Biochemist: How does a binder satisfy a site that mixes greasy side chains with backbone groups and acidic residues? Our target is a bacterial bifunctional deaminase-reductase C-terminal domain-containing protein from Actinomycetota.

Target sequence: MTEFTYFTACTIDGFIADTDNSLQWLFDVPVVENDSAIPDFIDGIGVLVMGATTYTWMLEHEQLLEHPDKWRDWYRDRPAWVFTHRELPSIPGVDIRFVSGEVADHFDALREAAGTRKVWLLGGGELVGAFDDAGALDEICLGMVPVALGGGAQVLPRRITSERLTLVDVQQVGQRVDLRYKVARAVS

Starting 64-residue minibinder: MEEKLREFQEKIREYAKENGDGYSADLFQFMESLAAELAENPEDRKQLENLIMYYMIVFLQIIQ

Here is the predicted structure of the unmutated complex.
Amino acid sequence: MTEFTYFTACTIDGFIADTDNSLQWLFDVPVVENDSAIPDFIDGIGVLVMGATTYTWMLEHEQLLEHPDKWRDWYRDRPAWVFTHRELPSIPGVDIRFVSGEVADHFDALREAAGTRKVWLLGGGELVGAFDDAGALDEICLGMVPVALGGGAQVLPRRITSERLTLVDVQQVGQRVDLRYKVARAVS
Amino acid sequence: MEEKLREFQEKIREYAKENGDGYSADLFQFMESLAAELAENPEDRKQLENLIMYYMIVFLQIIQ
């Protein structure tokens, strides 16, 4: 069955940003050569899902209307579903589907678009939460970095108890630990 | 390549300090320009861009 996956990094105390919404803490983490986490993850993705805020940020700051080749460089020919009520421009040569309403109405189409690959819930957090609420969050991939922030934005502001989570992979990457959990559906 | 990755991170930190480390939009444009400048071959470029994408994925969670 096609898996819906959430992929991000966090601090060891479960935050993705400090109280200033800064990523400075992440820029200080030592990196290693030949870190394959991103290409390995992207290779397993068949379709992207995002909200309007994420999409419009990508259009503006990655200049995708002027440079649509960047989409192919980063995401190849993968299509995207953009949940929005706004009228937004498409990216030339890219299959972008603008949709609204309940996320569950789109599950069959997303599974078909993904094929044998995963659905990437790119975010934001409310959209990922809506998929979990509808029983369509199957996998959480976390890069835990050696930082503790003591406060800030939570990596996953959801209550998920341990009977729903199965650890299926652990990889050390320099000073980071990459964790992969399968998520059992709560109540259908 | 390891030293090139460290130089990349150092320049990002310096840019963020001088220009406000909470203003991510201009920072990502800087990162892409820096990657193009530092890369001596396609493999260098790919590793630097993979790191940019890692940072961007985390940032995209914050802006929601």

Structural biologist: The binder's third helix supplies most of the nonpolar contact, while its first helix hydrogen-bonds to the target's backbone. Every structure and binding outcome here is a computed prediction, not a measurement.

Biochemist: Call the best design so far the reference. Would you keep the binder mutation N50Y or drop it?

Structural biologist: Either way; predicted binding doesn't shift. In the third helix, N50 touches target P39, and tyrosine also reaches I38. Elsewhere, contacts disappear, including binder E32's salt bridge to target K70. The starting design remains the reference.

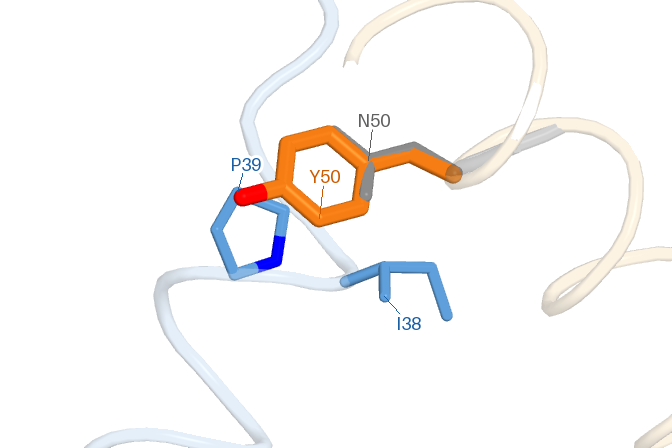
N50Y beside target I38 and P39, with the old side chain gray, the new one orange and target residues blue. Dashes in these pictures mark polar contacts in a single prediction; a bond that most other predictions lack is treated as absent in the text.

Biochemist: Does the A25H variant bind less or more avidly than the reference?

Structural biologist: More avidly, by prediction. In the second helix, alanine meets only target H61, whereas histidine spans W57, E60 and H61. Binder F28 also gains contact with target H61, and binder E32 hydrogen-bonds to it. The larger, polar ring probably suits this partly aromatic, partly charged patch. A25H joins the reference.

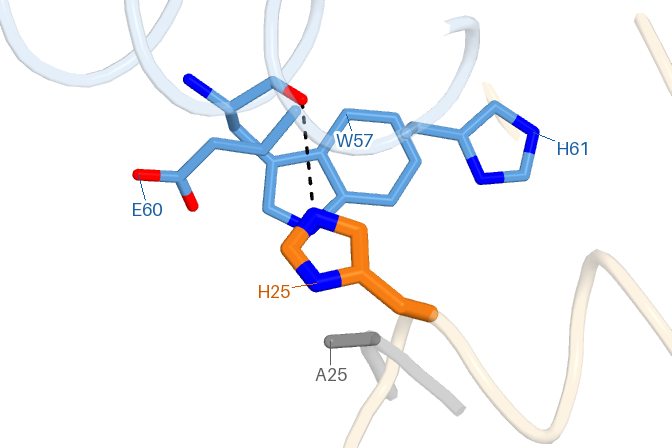
A25H with target W57, E60 and H61.

Biochemist: With H25 in place, can N50Y out-bind the reference?

Structural biologist: No, the prediction is a tie. Tyrosine again adds target I38 to the P39 contact, without evident benefit.

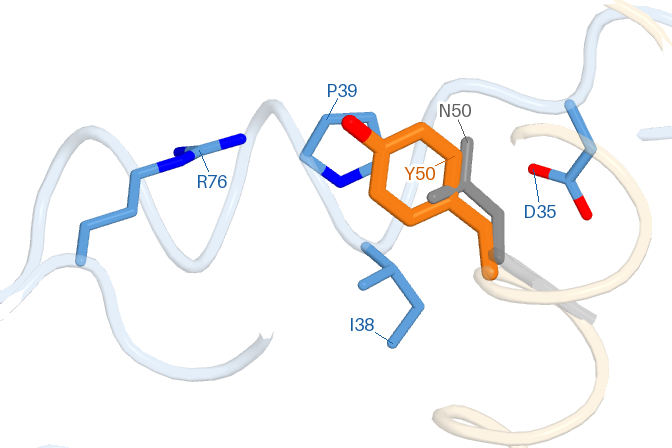
N50Y with target D35, I38, P39 and R76.

Biochemist: Is E49D a favourable change?

Structural biologist: It is predicted to be neutral. This third-helix glutamate rests against target W74, which the shorter aspartate hardly reaches, so that contact seems dispensable.

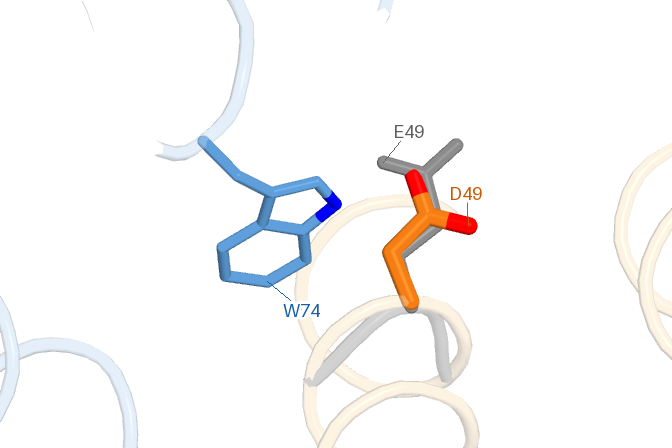
E49D beside target W74.

Biochemist: Tell me whether L60F leaves binding better or worse.

Structural biologist: Neither; modelled binding is about equal. From the third helix, both side chains nestle against target T54, W57, M58 and L122. This largely nonpolar pocket apparently accepts a ring without rewarding it.

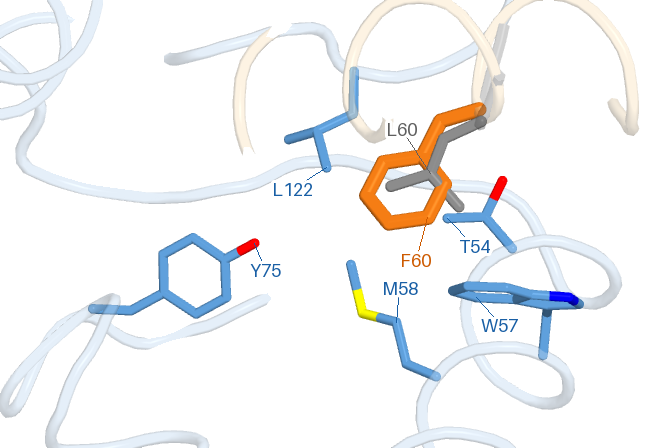
L60F among target T54, W57, M58, Y75 and L122.

Biochemist: Would you keep Q64N or drop it?

Structural biologist: Either would do; expected binding is about the same. At the binder's C-terminus, both amides hydrogen-bond to target T54 and touch G123, so shortening preserves the local chemistry. The reference keeps Q64.

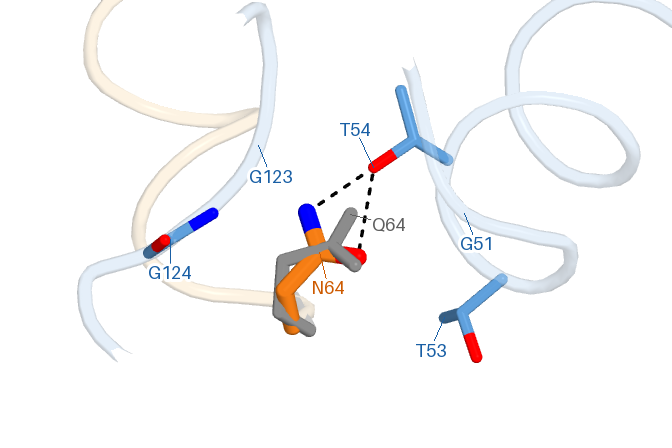
Q64N near target T53, T54, G123 and G124.

Biochemist: Does I63S bind less or more avidly?

Structural biologist: Less avidly, the prediction says. Near the third helix's end, isoleucine lies against target T53 and W57, while serine retains only W57. Binder H25 also loses target E60. A small hydroxyl side chain probably covers this surface too poorly.

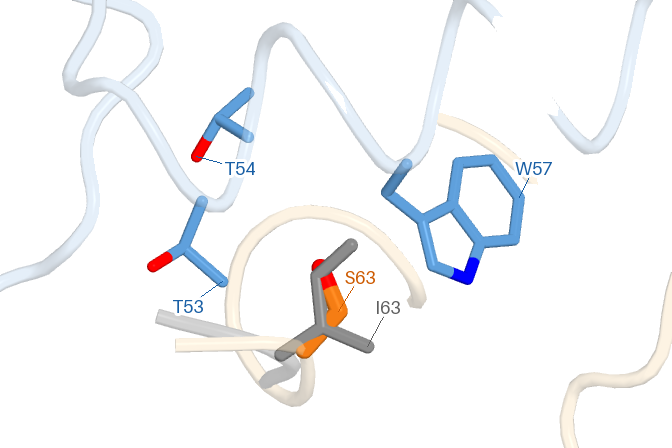
I63S with target T53, T54 and W57.

Biochemist: Can F59H out-bind the reference?

Structural biologist: No, it ties in predicted binding. Histidine preserves this third-helix phenylalanine's contacts with target L23 and W57 and adds a hydrogen bond to W57. The cost of taking a polar ring out of water may cancel that gain.

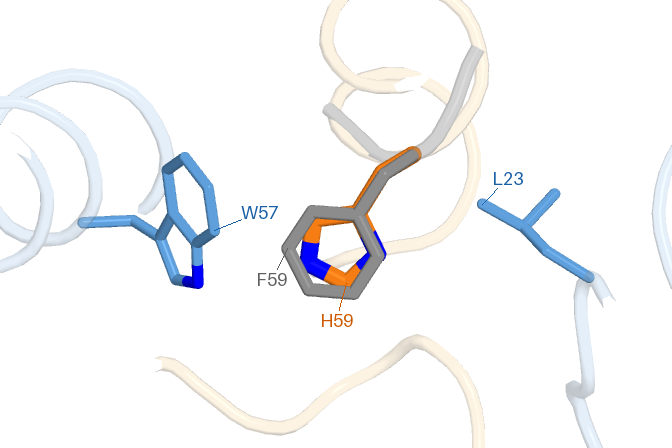
F59H beside target L23 and W57.

Biochemist: Would you call L60Q favourable for binding?

Structural biologist: No, it is computed to be unfavourable. Glutamine keeps leucine's contacts with target W57 and M58 and hydrogen-bonds to Y75, but loses T54 and L122. Contacts around the binder's second helix also rearrange. Since phenylalanine is tolerated, I infer that this pocket needs nonpolar bulk more than a hydrogen bond.

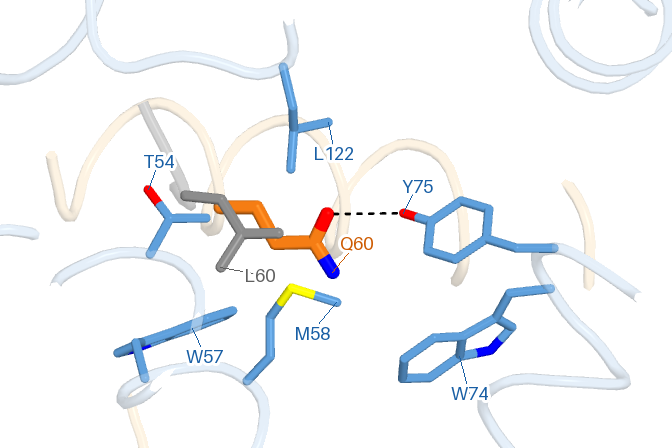
L60Q among target T54, W57, M58, Y75 and L122.

Biochemist: Does Y55R leave binding better or worse than the reference?

Structural biologist: Worse, as modelled. This third-helix tyrosine lies against target L26 and F27, but so does arginine, so those contacts alone don't explain it. A flexible, charged chain may suit these greasy partners less well. The binder's first helix also loses some contact with target V31 and E33.

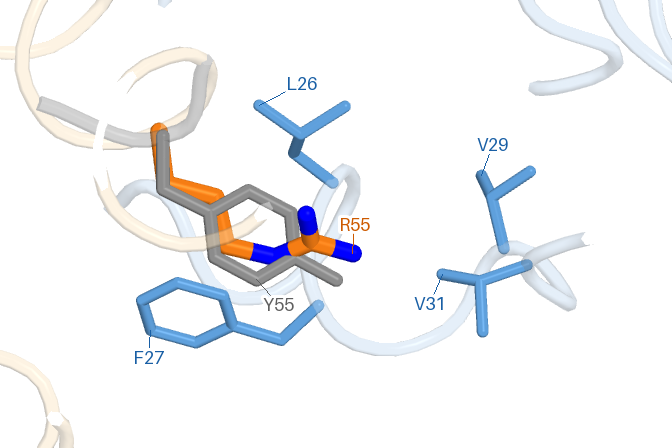
Y55R with target L26, F27, V29 and V31.

Biochemist: Is F59Y one to keep or drop?

Structural biologist: Either way; computed binding holds steady. Tyrosine meets target L23 and W57 just as phenylalanine does, suggesting that various rings serve here. F59 stays.

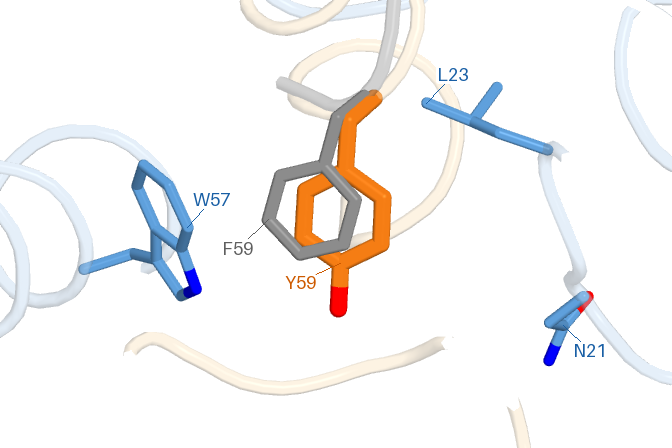
F59Y near target N21, L23 and W57.

Biochemist: Is the Q61N variant a less or more avid binder?

Structural biologist: More avid, by prediction. In the reference, this third-helix glutamine touches target Y6 and G124 and hydrogen-bonds to the G124 backbone. Asparagine gives up Y6 but keeps G124, adding hydrogen bonds to target T8 and the backbones of F7 and G123. The shorter chain seems to place its amide better among these polar groups. Meanwhile, binder Q64 trades its bond to target T54 for contact with E126. The reference becomes A25H+Q61N.

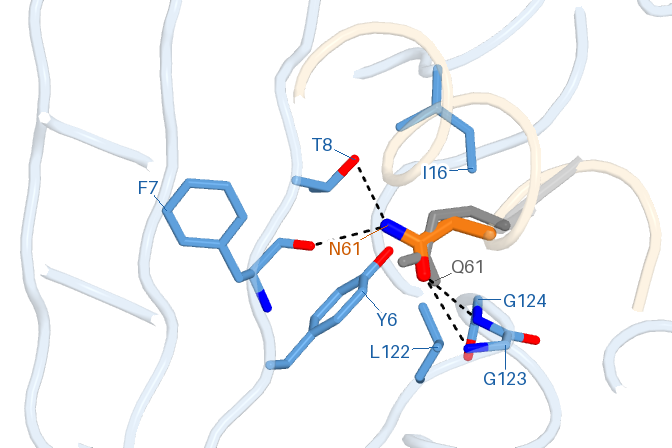
Q61N among target Y6, F7, T8, G123 and G124.

Biochemist: Can Y55L out-bind that reference?

Structural biologist: No, it is predicted to fall far short. The variant yields no reliable bound structure, so I can't say what replaces tyrosine's contacts with target L26 and F27. Together with Y55R, it suggests that tyrosine's broad ring matters and greasiness alone is insufficient.

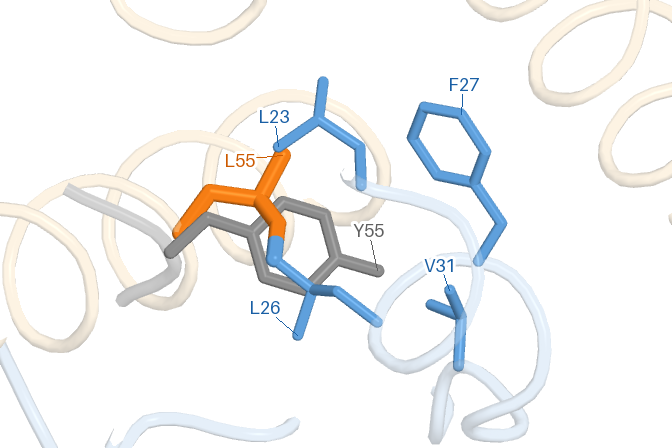
Y55L with target L23, L26, F27 and V31.

Biochemist: Is N50Y favourable on top of A25H+Q61N?

Structural biologist: It is neutral in the prediction. Tyrosine touches target I38 and P39 where asparagine touches only P39, and the wider contact still brings no advantage.

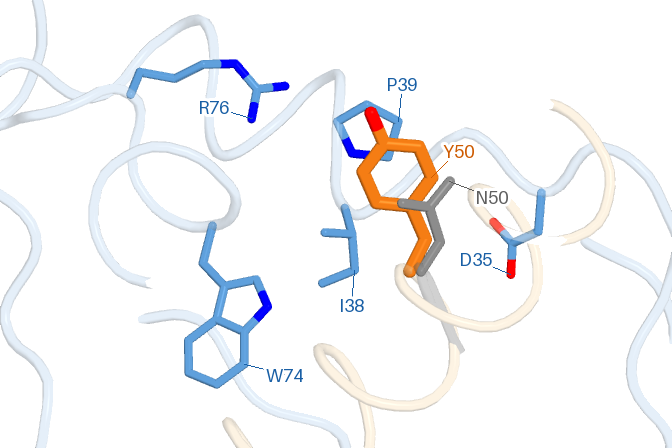
N50Y near target D35, I38, P39, W74 and R76.

Biochemist: Tell me whether Q47R makes binding better or worse.

Structural biologist: Neither; predicted binding looks about equal. Early in the third helix, glutamine hydrogen-bonds to the side chain and backbone of target N34. Arginine instead touches target E33 and bonds to its backbone, without a salt bridge. That seems an even exchange.

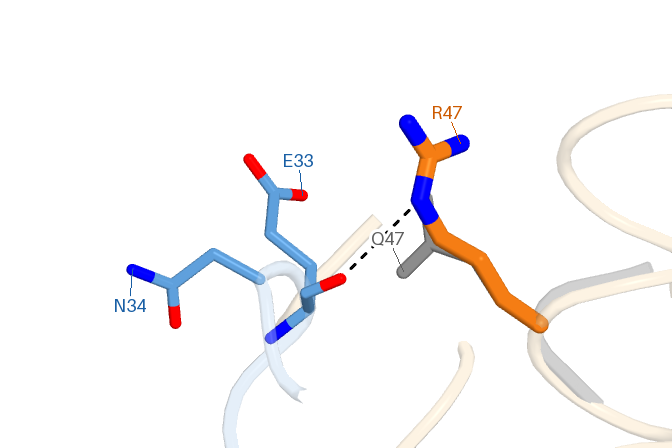
Q47R beside target E33 and N34.

Biochemist: Would you keep or drop D21T?

Structural biologist: It makes little difference to expected binding. This binder loop aspartate only grazes target S22 and Q24, while threonine settles against S22. Binder Q64 also switches back from target E126 to T54. The reference keeps D21.

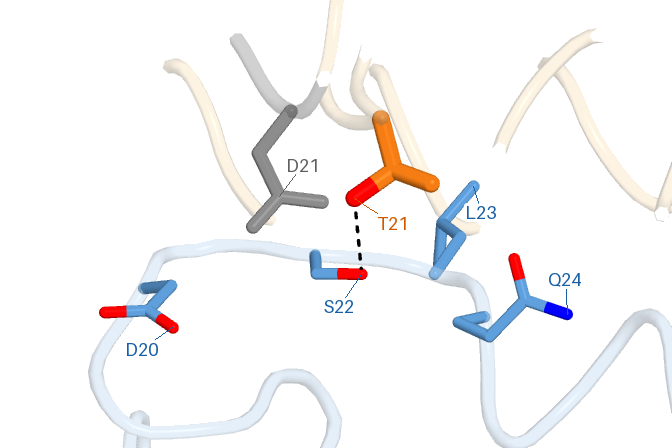
D21T near target D20, S22, L23 and Q24.

Biochemist: Which design comes out best overall?

Structural biologist: A25H+Q61N, which is predicted to bind better than the start and has a confidently modelled interface.

Its sequence: MEEKLREFQEKIREYAKENGDGYSHDLFQFMESLAAELAENPEDRKQLENLIMYYMIVFLNIIQ

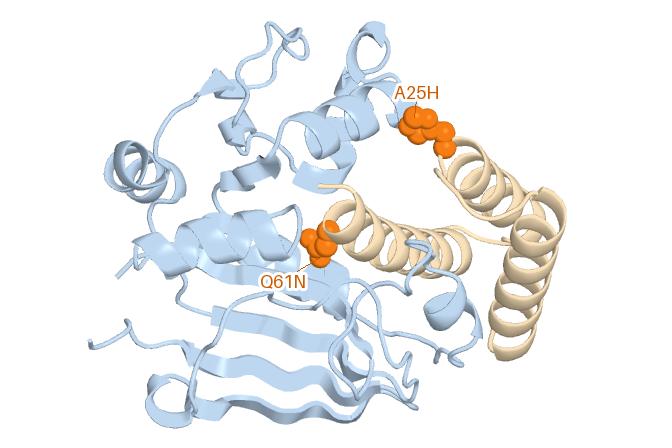
The whole final complex, with the target pale blue, the binder pale orange and the A25H+Q61N side chains as orange spheres.

Biochemist: So what does this target want from a binder?

Structural biologist: The predictions favor a largely nonpolar third helix with a well-placed amide. On the binder, that means tyrosine at 55, leucine or phenylalanine at 60, isoleucine at 63, and asparagine at 61 to meet the target's backbone. Position 59 accepts each ring tried. In the second helix, they favor histidine at 25, against target W57, E60 and H61.

Binder Q9, R13, M53, Y54, I57, V58 and I62 also carry the modelled interface, though no trial tests them. The mutations tried at 21, 47, 49, 50 and 64 change little. The predictions argue against arginine or leucine at 55, serine at 63, and glutamine at 60, where a new hydrogen bond appears not to repay the lost nonpolar contact.